# A minibinder against an HTH cro/C1-type domain

The starting design was an 81-residue minibinder that set two helices and its N-terminal loop against an HTH cro/C1-type domain-containing protein.

Target sequence: MNNFTEVLDTITRLIDSKKVSNYRIQKDTGVSYGAISELRNGKRKIKNLTLDTAEKLYNYQKQIDKENE

Starting binder: SEPTVAELLAEGPEILAEFRATDDLGLVRMLFESGLQVVSAIRSANGGRATSEEVREADRMLERIRREFVEKRREVLRAAQ

The predicted pose of the binder on its target:
């Protein structure tokens, strides 16, 4: 798996799991509630995120992974 | 964009459904904390974006979330014996 595939898969885990609310993701990452909502209802595609937004969501899910080990 | 009060209220049922779907206590705690944050946001909007009825609904939601958090934690700990 290359680095881009790993990033996309990691963000997908955050979006699909729904274990972290939209509001909490916004508060913890600064990514807008609207953007998170659109990713979760399919109106926005993960592959079309800006690099800045993708980095924030990726790092957030990685932090959750570490904290839950 | 900022969430509406209706969007915030809708997060309660999602949190409760996820309590029932997980045995991971770390995630259970995160879900509980998310519930507290959502209800706090609604309470802070009282007298403005949120009606008194919506605040009362949020308070009922928090009570349900707190009760289910305690019960889920007990369930997971019992299963780990």

All structures and binding effects described here were computed, not measured.

The binder's P3, L8, Q37, V38 and A41 gathered around target Y23, with P3 and E7 also resting against target Y33. From helix 1, E11 hydrogen-bonded to the target's S21, Y33 and Y23 backbone, while E18 lay against target K18 and K19. On helix 2, L27 and L31 met target K19, and M30 and E33 engaged target R24. Each mutant was compared with the parent sequence, meaning the best design up to that point.

## Helix 1 and the target's lysine pair

E18Q left predicted affinity about the same. Glutamine lay against target K18 and K19 as glutamate had, suggesting that the negative charge was dispensable, and the binder's E14 gained a contact with target K18. The parent sequence was retained.

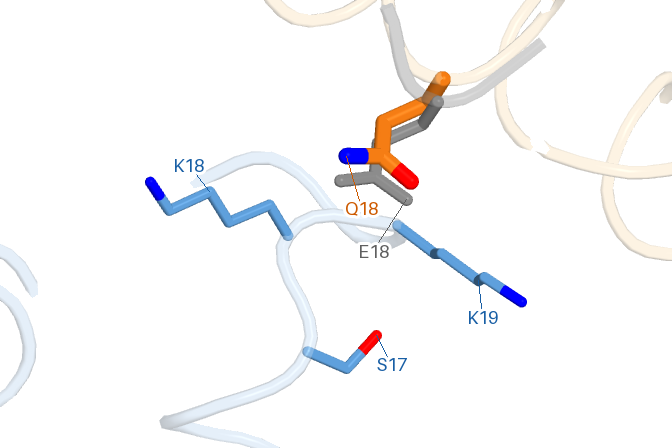
E18Q beside target S17, K18 and K19, with the old side chain gray, the new one orange and target residues blue. Only one of the repeated predictions is pictured each time, with dashes for its possible hydrogen bonds; a bond that most other predictions lack is treated as absent in the text.

With E14S, computed binding went down, and the model could not place the binder reliably. E14 had no stable target contact in the parent sequence, so contacts do not explain the loss, though serine is generally less favorable in a helix.

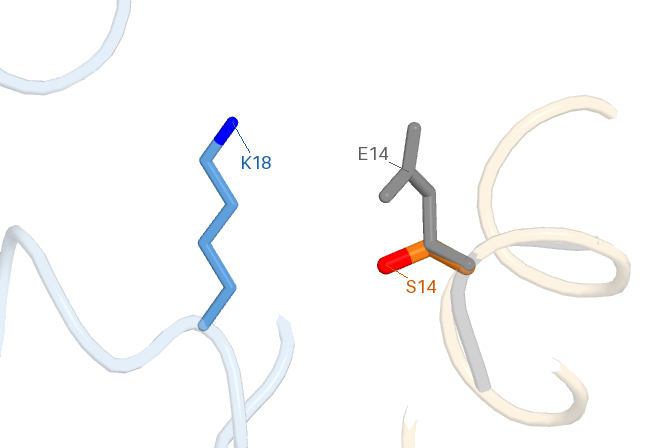
E14S overlaid on the parent's pose, near target K18.

## The N-terminal loop and the tyrosines

P3M was less likely to bind, by the model. Proline had touched target Y23 and Y33, and the methionine mutant had no dependable binding pose. A flexible chain may be a poor substitute for a compact ring that restrains the loop.

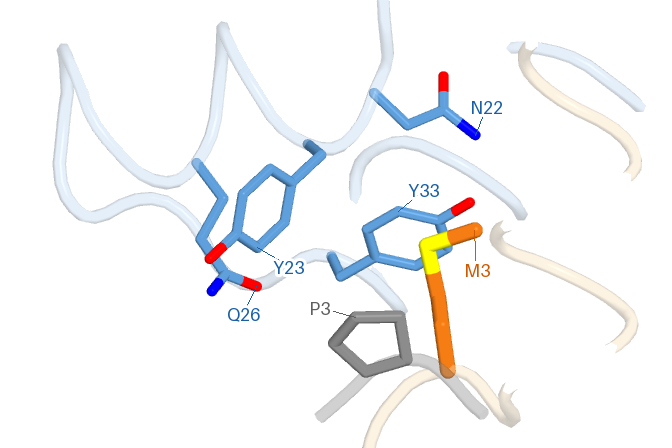
P3M overlaid on the parent's pose, with target N22, Y23, Q26 and Y33.

For P3A+E7K, predicted affinity decreased and the binder's placement became uncertain. Both original residues had leaned on target Y33. Losing the proline ring, reversing the charge on helix 1, or both could be responsible.

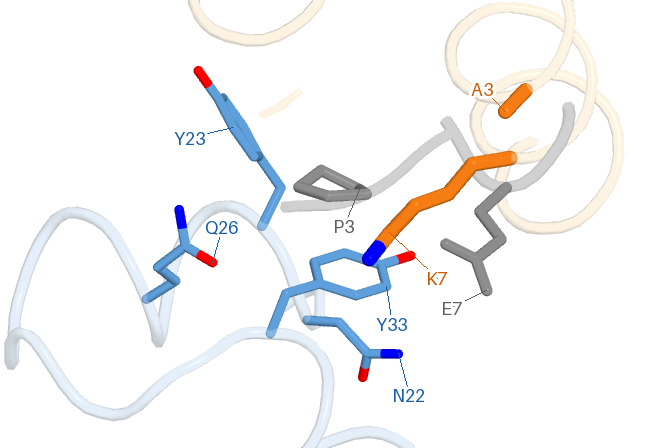
P3A+E7K on the parent's pose, near target Y23 and Y33.

## Along the helices and away from the interface

E18L+S34T lowered computed binding and left no well-defined complex. Leucine removed a polar group beside target K18 and K19, while threonine added a branch to helix 2 where S34 had grazed target S21 and R24. Their effects could not be separated.

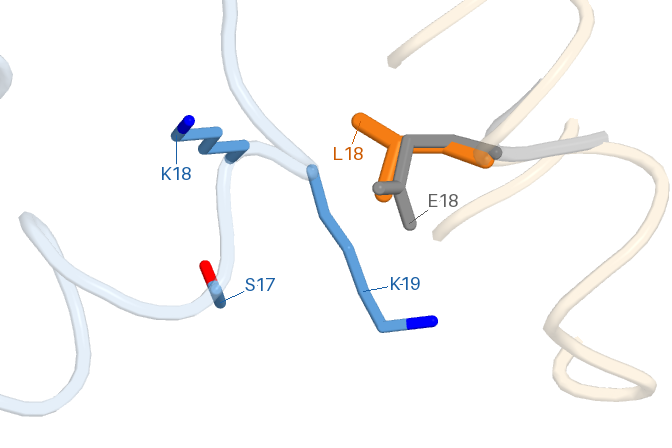
E18L on the parent's pose, beside target S17, K18 and K19.

E18Q+A50L increased predicted affinity and became the parent sequence. Q18 kept both lysine contacts, and loop position 50 had no lasting contact before or after. Elsewhere, E11 gained a hydrogen bond to the target's N22 backbone, E14 reached target K18, and M30 met target V20 but lost its backbone hydrogen bond to target R24. Since E18Q alone had been neutral, A50L probably helped indirectly, by itself or together with Q18.

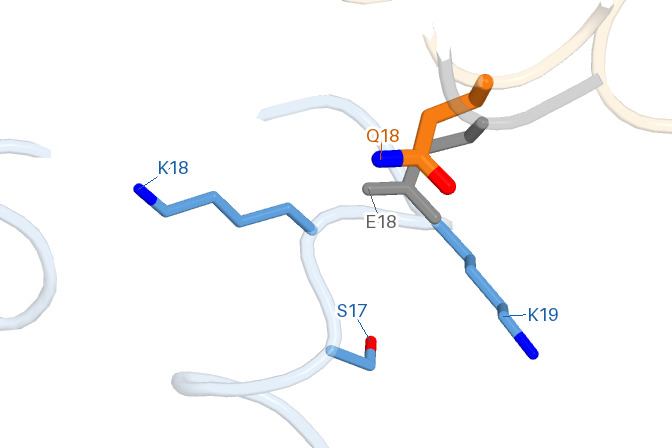
E18Q from the double mutant, with target S17, K18 and K19.

With F19M, computed binding went up sharply, and the mutation was carried forward. Neither side chain at this helix 1 position made steady contact with the target, but the binder's I15 now touched target S21, and M30 lay against target R24. Replacing a rigid ring with a pliable chain may have let the helices settle differently.

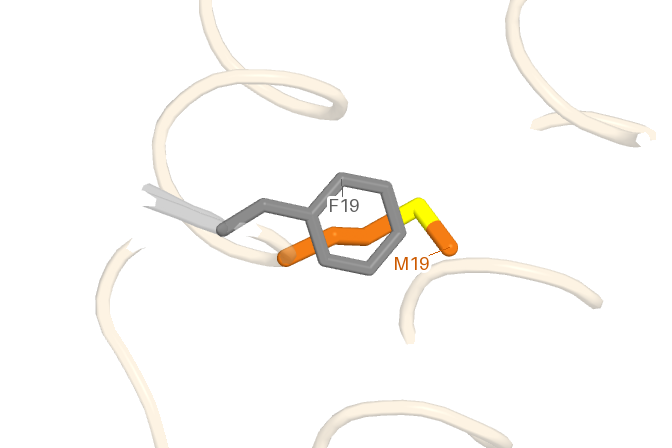
F19M, with no target residue close enough to be drawn.

## Around the tyrosines and lysines

P3E made the binder far less likely to bind, by the model, and no reliable pose emerged. A charged carboxylate probably suits the rings of target Y23 and Y33 less well than proline's nonpolar surface did.

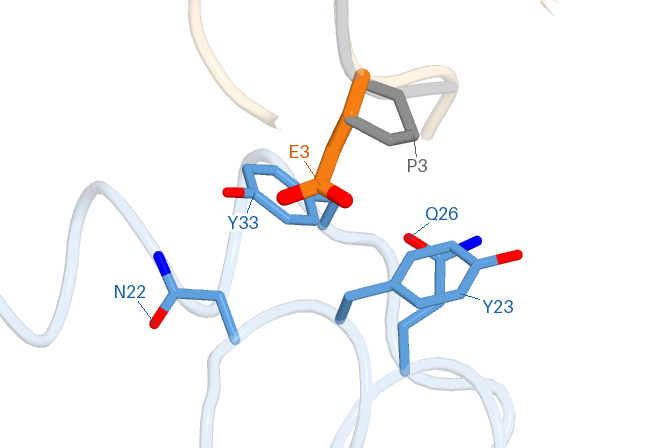
P3E on the parent's pose, near target Y23 and Y33.

Q18T decreased predicted affinity steeply. Glutamine had spanned target K18 and K19, whereas threonine reached only K18. The contacts of I15 with target S21 and of M30's side chain with target R24 also disappeared. A short, branched residue may lack the reach needed here and sit less comfortably in the helix.

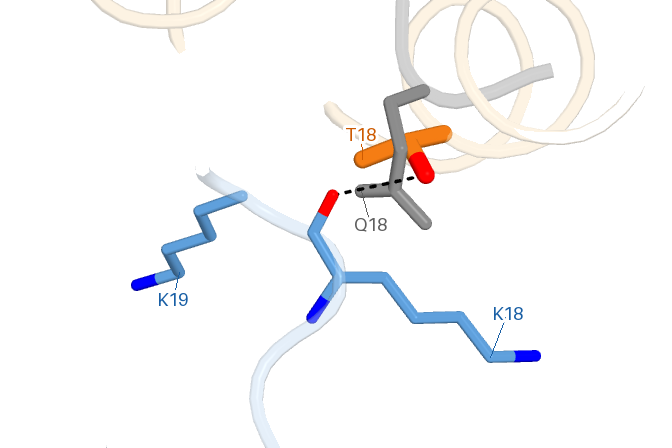
Q18T beside target K18 and K19.

L31A+Q37V sent computed binding far down, leaving the complex unresolved. On helix 2, L31 had only brushed target K19, while Q37 had rested on target Y23. Both replacements were shorter and may have left gaps, but neither was tested alone.

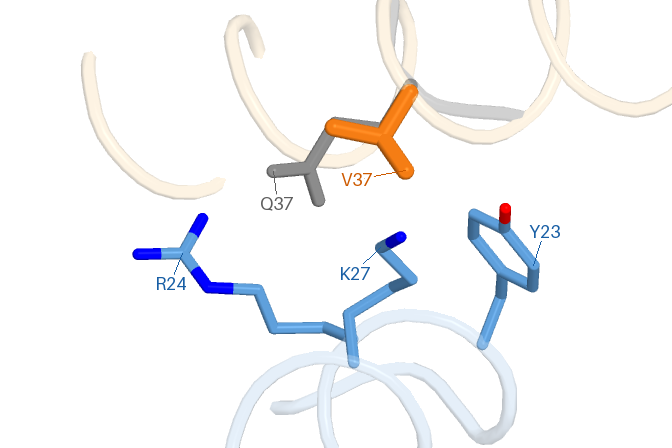
Q37V on the parent's pose, with target Y23, R24 and K27.

## The target's S21 to R24 stretch

S1T+S34H was much less likely to bind, by the model, and had no trustworthy pose. The terminal S1 had only skimmed the target, whereas S34 hydrogen-bonded to target R24 in the parent sequence. A bulky histidine could have disrupted that bond, although S1T may also have contributed.

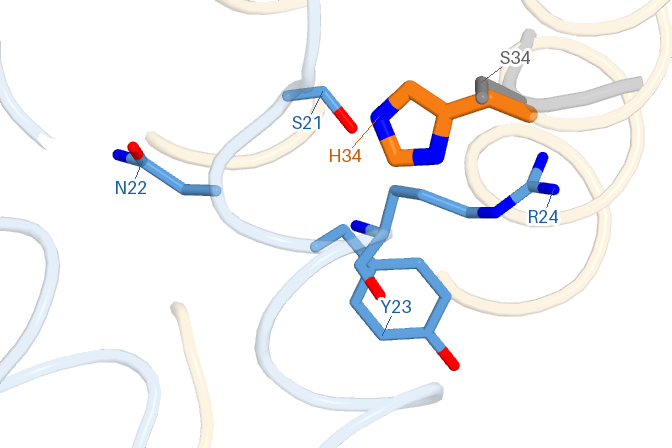
S34H on the parent's pose, with target S21, N22, Y23 and R24.

E11Y caused a large decrease in predicted affinity, with no clear placement of the binder. Glutamate had hydrogen-bonded to target Y33 and to the backbone of target N22 and Y23. Tyrosine's large ring and single hydroxyl probably could not reproduce that network.

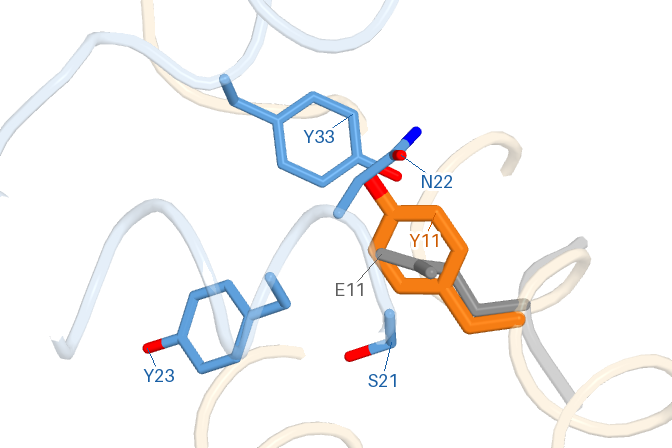
E11Y on the parent's pose, among target S21, N22, Y23 and Y33.

M30F raised computed binding and joined the parent sequence. Phenylalanine kept methionine's contact and backbone hydrogen bond with target R24 and added a contact with target V20, suggesting that the broader ring covered this patch better. The binder's L31 also settled against target K19. E11 regained its hydrogen bond to target S21 and shifted its packing from target N22 and Y33 to Y23, while I15 lost touch with target S21.

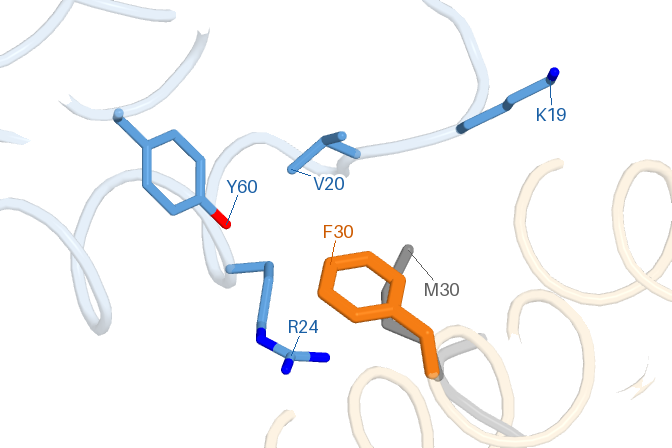
M30F with target K19, V20, R24 and Y60.

## The flanks of the interface

With P3I, predicted affinity decreased. Isoleucine still touched target Y33 but not target Y23, and the binder's Q37 lost its Y23 contact too. Hydrophobicity alone seemed insufficient here, which points to proline's shape or rigidity.

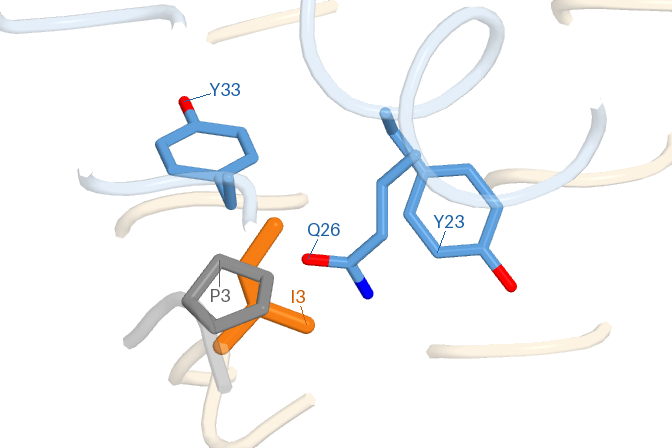
P3I near target Y23, Q26 and Y33.

For E2K+L31F, computed binding fell substantially. K2 lost the loop's faint contact with target Q26. F31 still met target K19, but L27 no longer did, and F30 lost its backbone hydrogen bond to target R24. The larger ring may have displaced helix 2, though the charge reversal cannot be excluded as a cause.

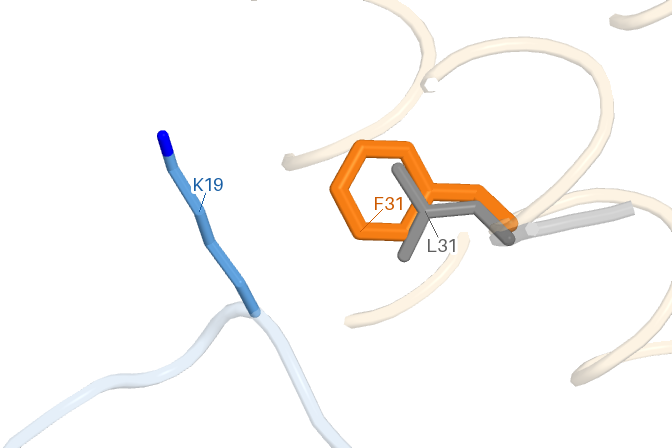
L31F beside target K19.

## Position 11 at the center

E11I was far less likely to bind, by the model, and gave no settled pose. In the parent sequence, glutamate hydrogen-bonded to the target's S21, Y33 and Y23 backbone. An isoleucine side chain can make none of those bonds, which likely explains the loss.

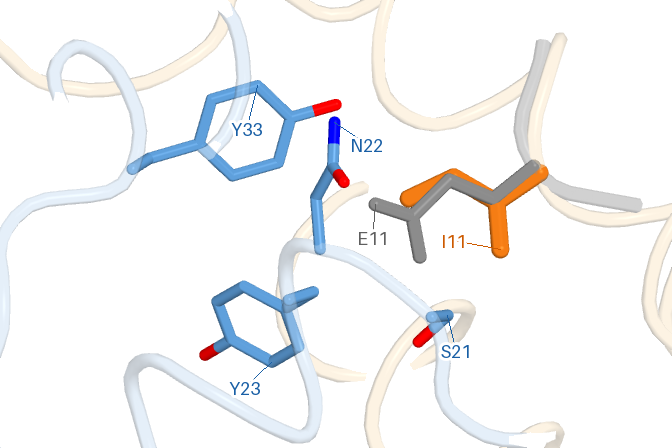
E11I on the parent's pose, among target S21, N22, Y23 and Y33.

E11M greatly decreased predicted affinity, again without a reliable complex. Methionine is closer to glutamate in length and flexibility but lacks its hydrogen-bonding oxygens. Together with the tyrosine and isoleucine results, this suggests that the site needs polar bonds as well as filled space.

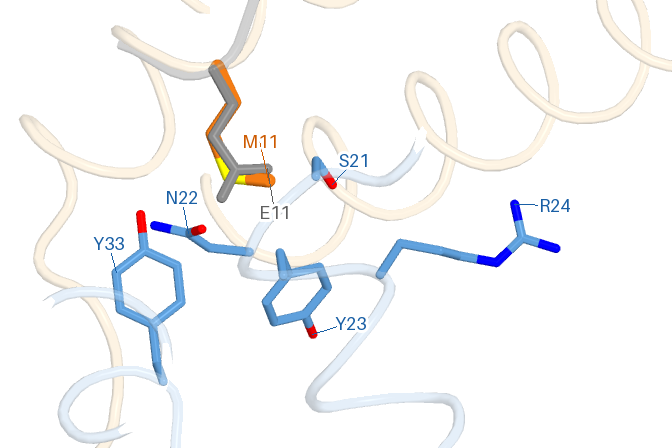
E11M on the parent's pose, among target S21, N22, Y23, R24 and Y33.

## What this target wants from a binder

The best design carried E18Q+F19M+M30F+A50L. Its predicted binding was far better than the starting design's, and its interface was modelled with confidence.

Final binder: SEPTVAELLAEGPEILAQMRATDDLGLVRFLFESGLQVVSAIRSANGGRLTSEEVREADRMLERIRREFVEKRREVLRAAQ

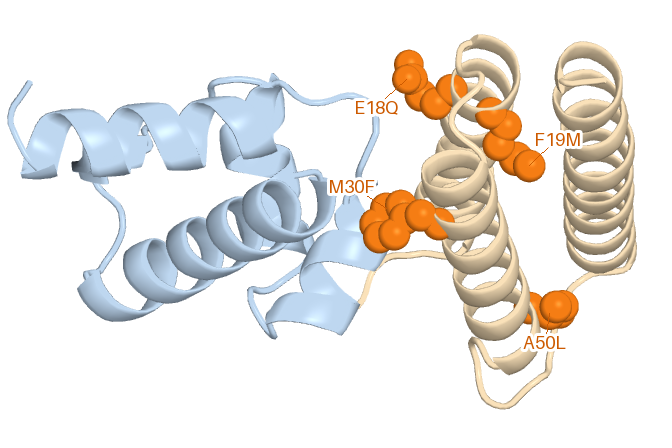
The whole final complex, with the target pale blue, the binder pale orange and side chains that differ from the start as orange spheres.

The predictions favor a binder with glutamate at position 11, hydrogen-bonded to the target's S21, Y33 and Y23 backbone, and proline at position 3 against both tyrosines. The binder's L8, Q37, V38 and A41 complete the surface around target Y23. At target R24, the favored arrangement combines a salt bridge from E33, a hydrogen bond from the small S34, and an aromatic F30 that also covers target V20. The target's lysines suit a long polar residue at binder position 18, either glutamine or glutamate, with L27 and L31 against K19. Away from the interface, the model prefers methionine to phenylalanine at 19 and, at least alongside Q18, leucine to alanine at 50.

The predictions argue against replacing P3, putting nonpolar or aromatic residues at 11, and shortening 14 to serine or 18 to threonine. Changes at 7, 31, 34 and 37 also call for caution, although they were tried only in double mutants.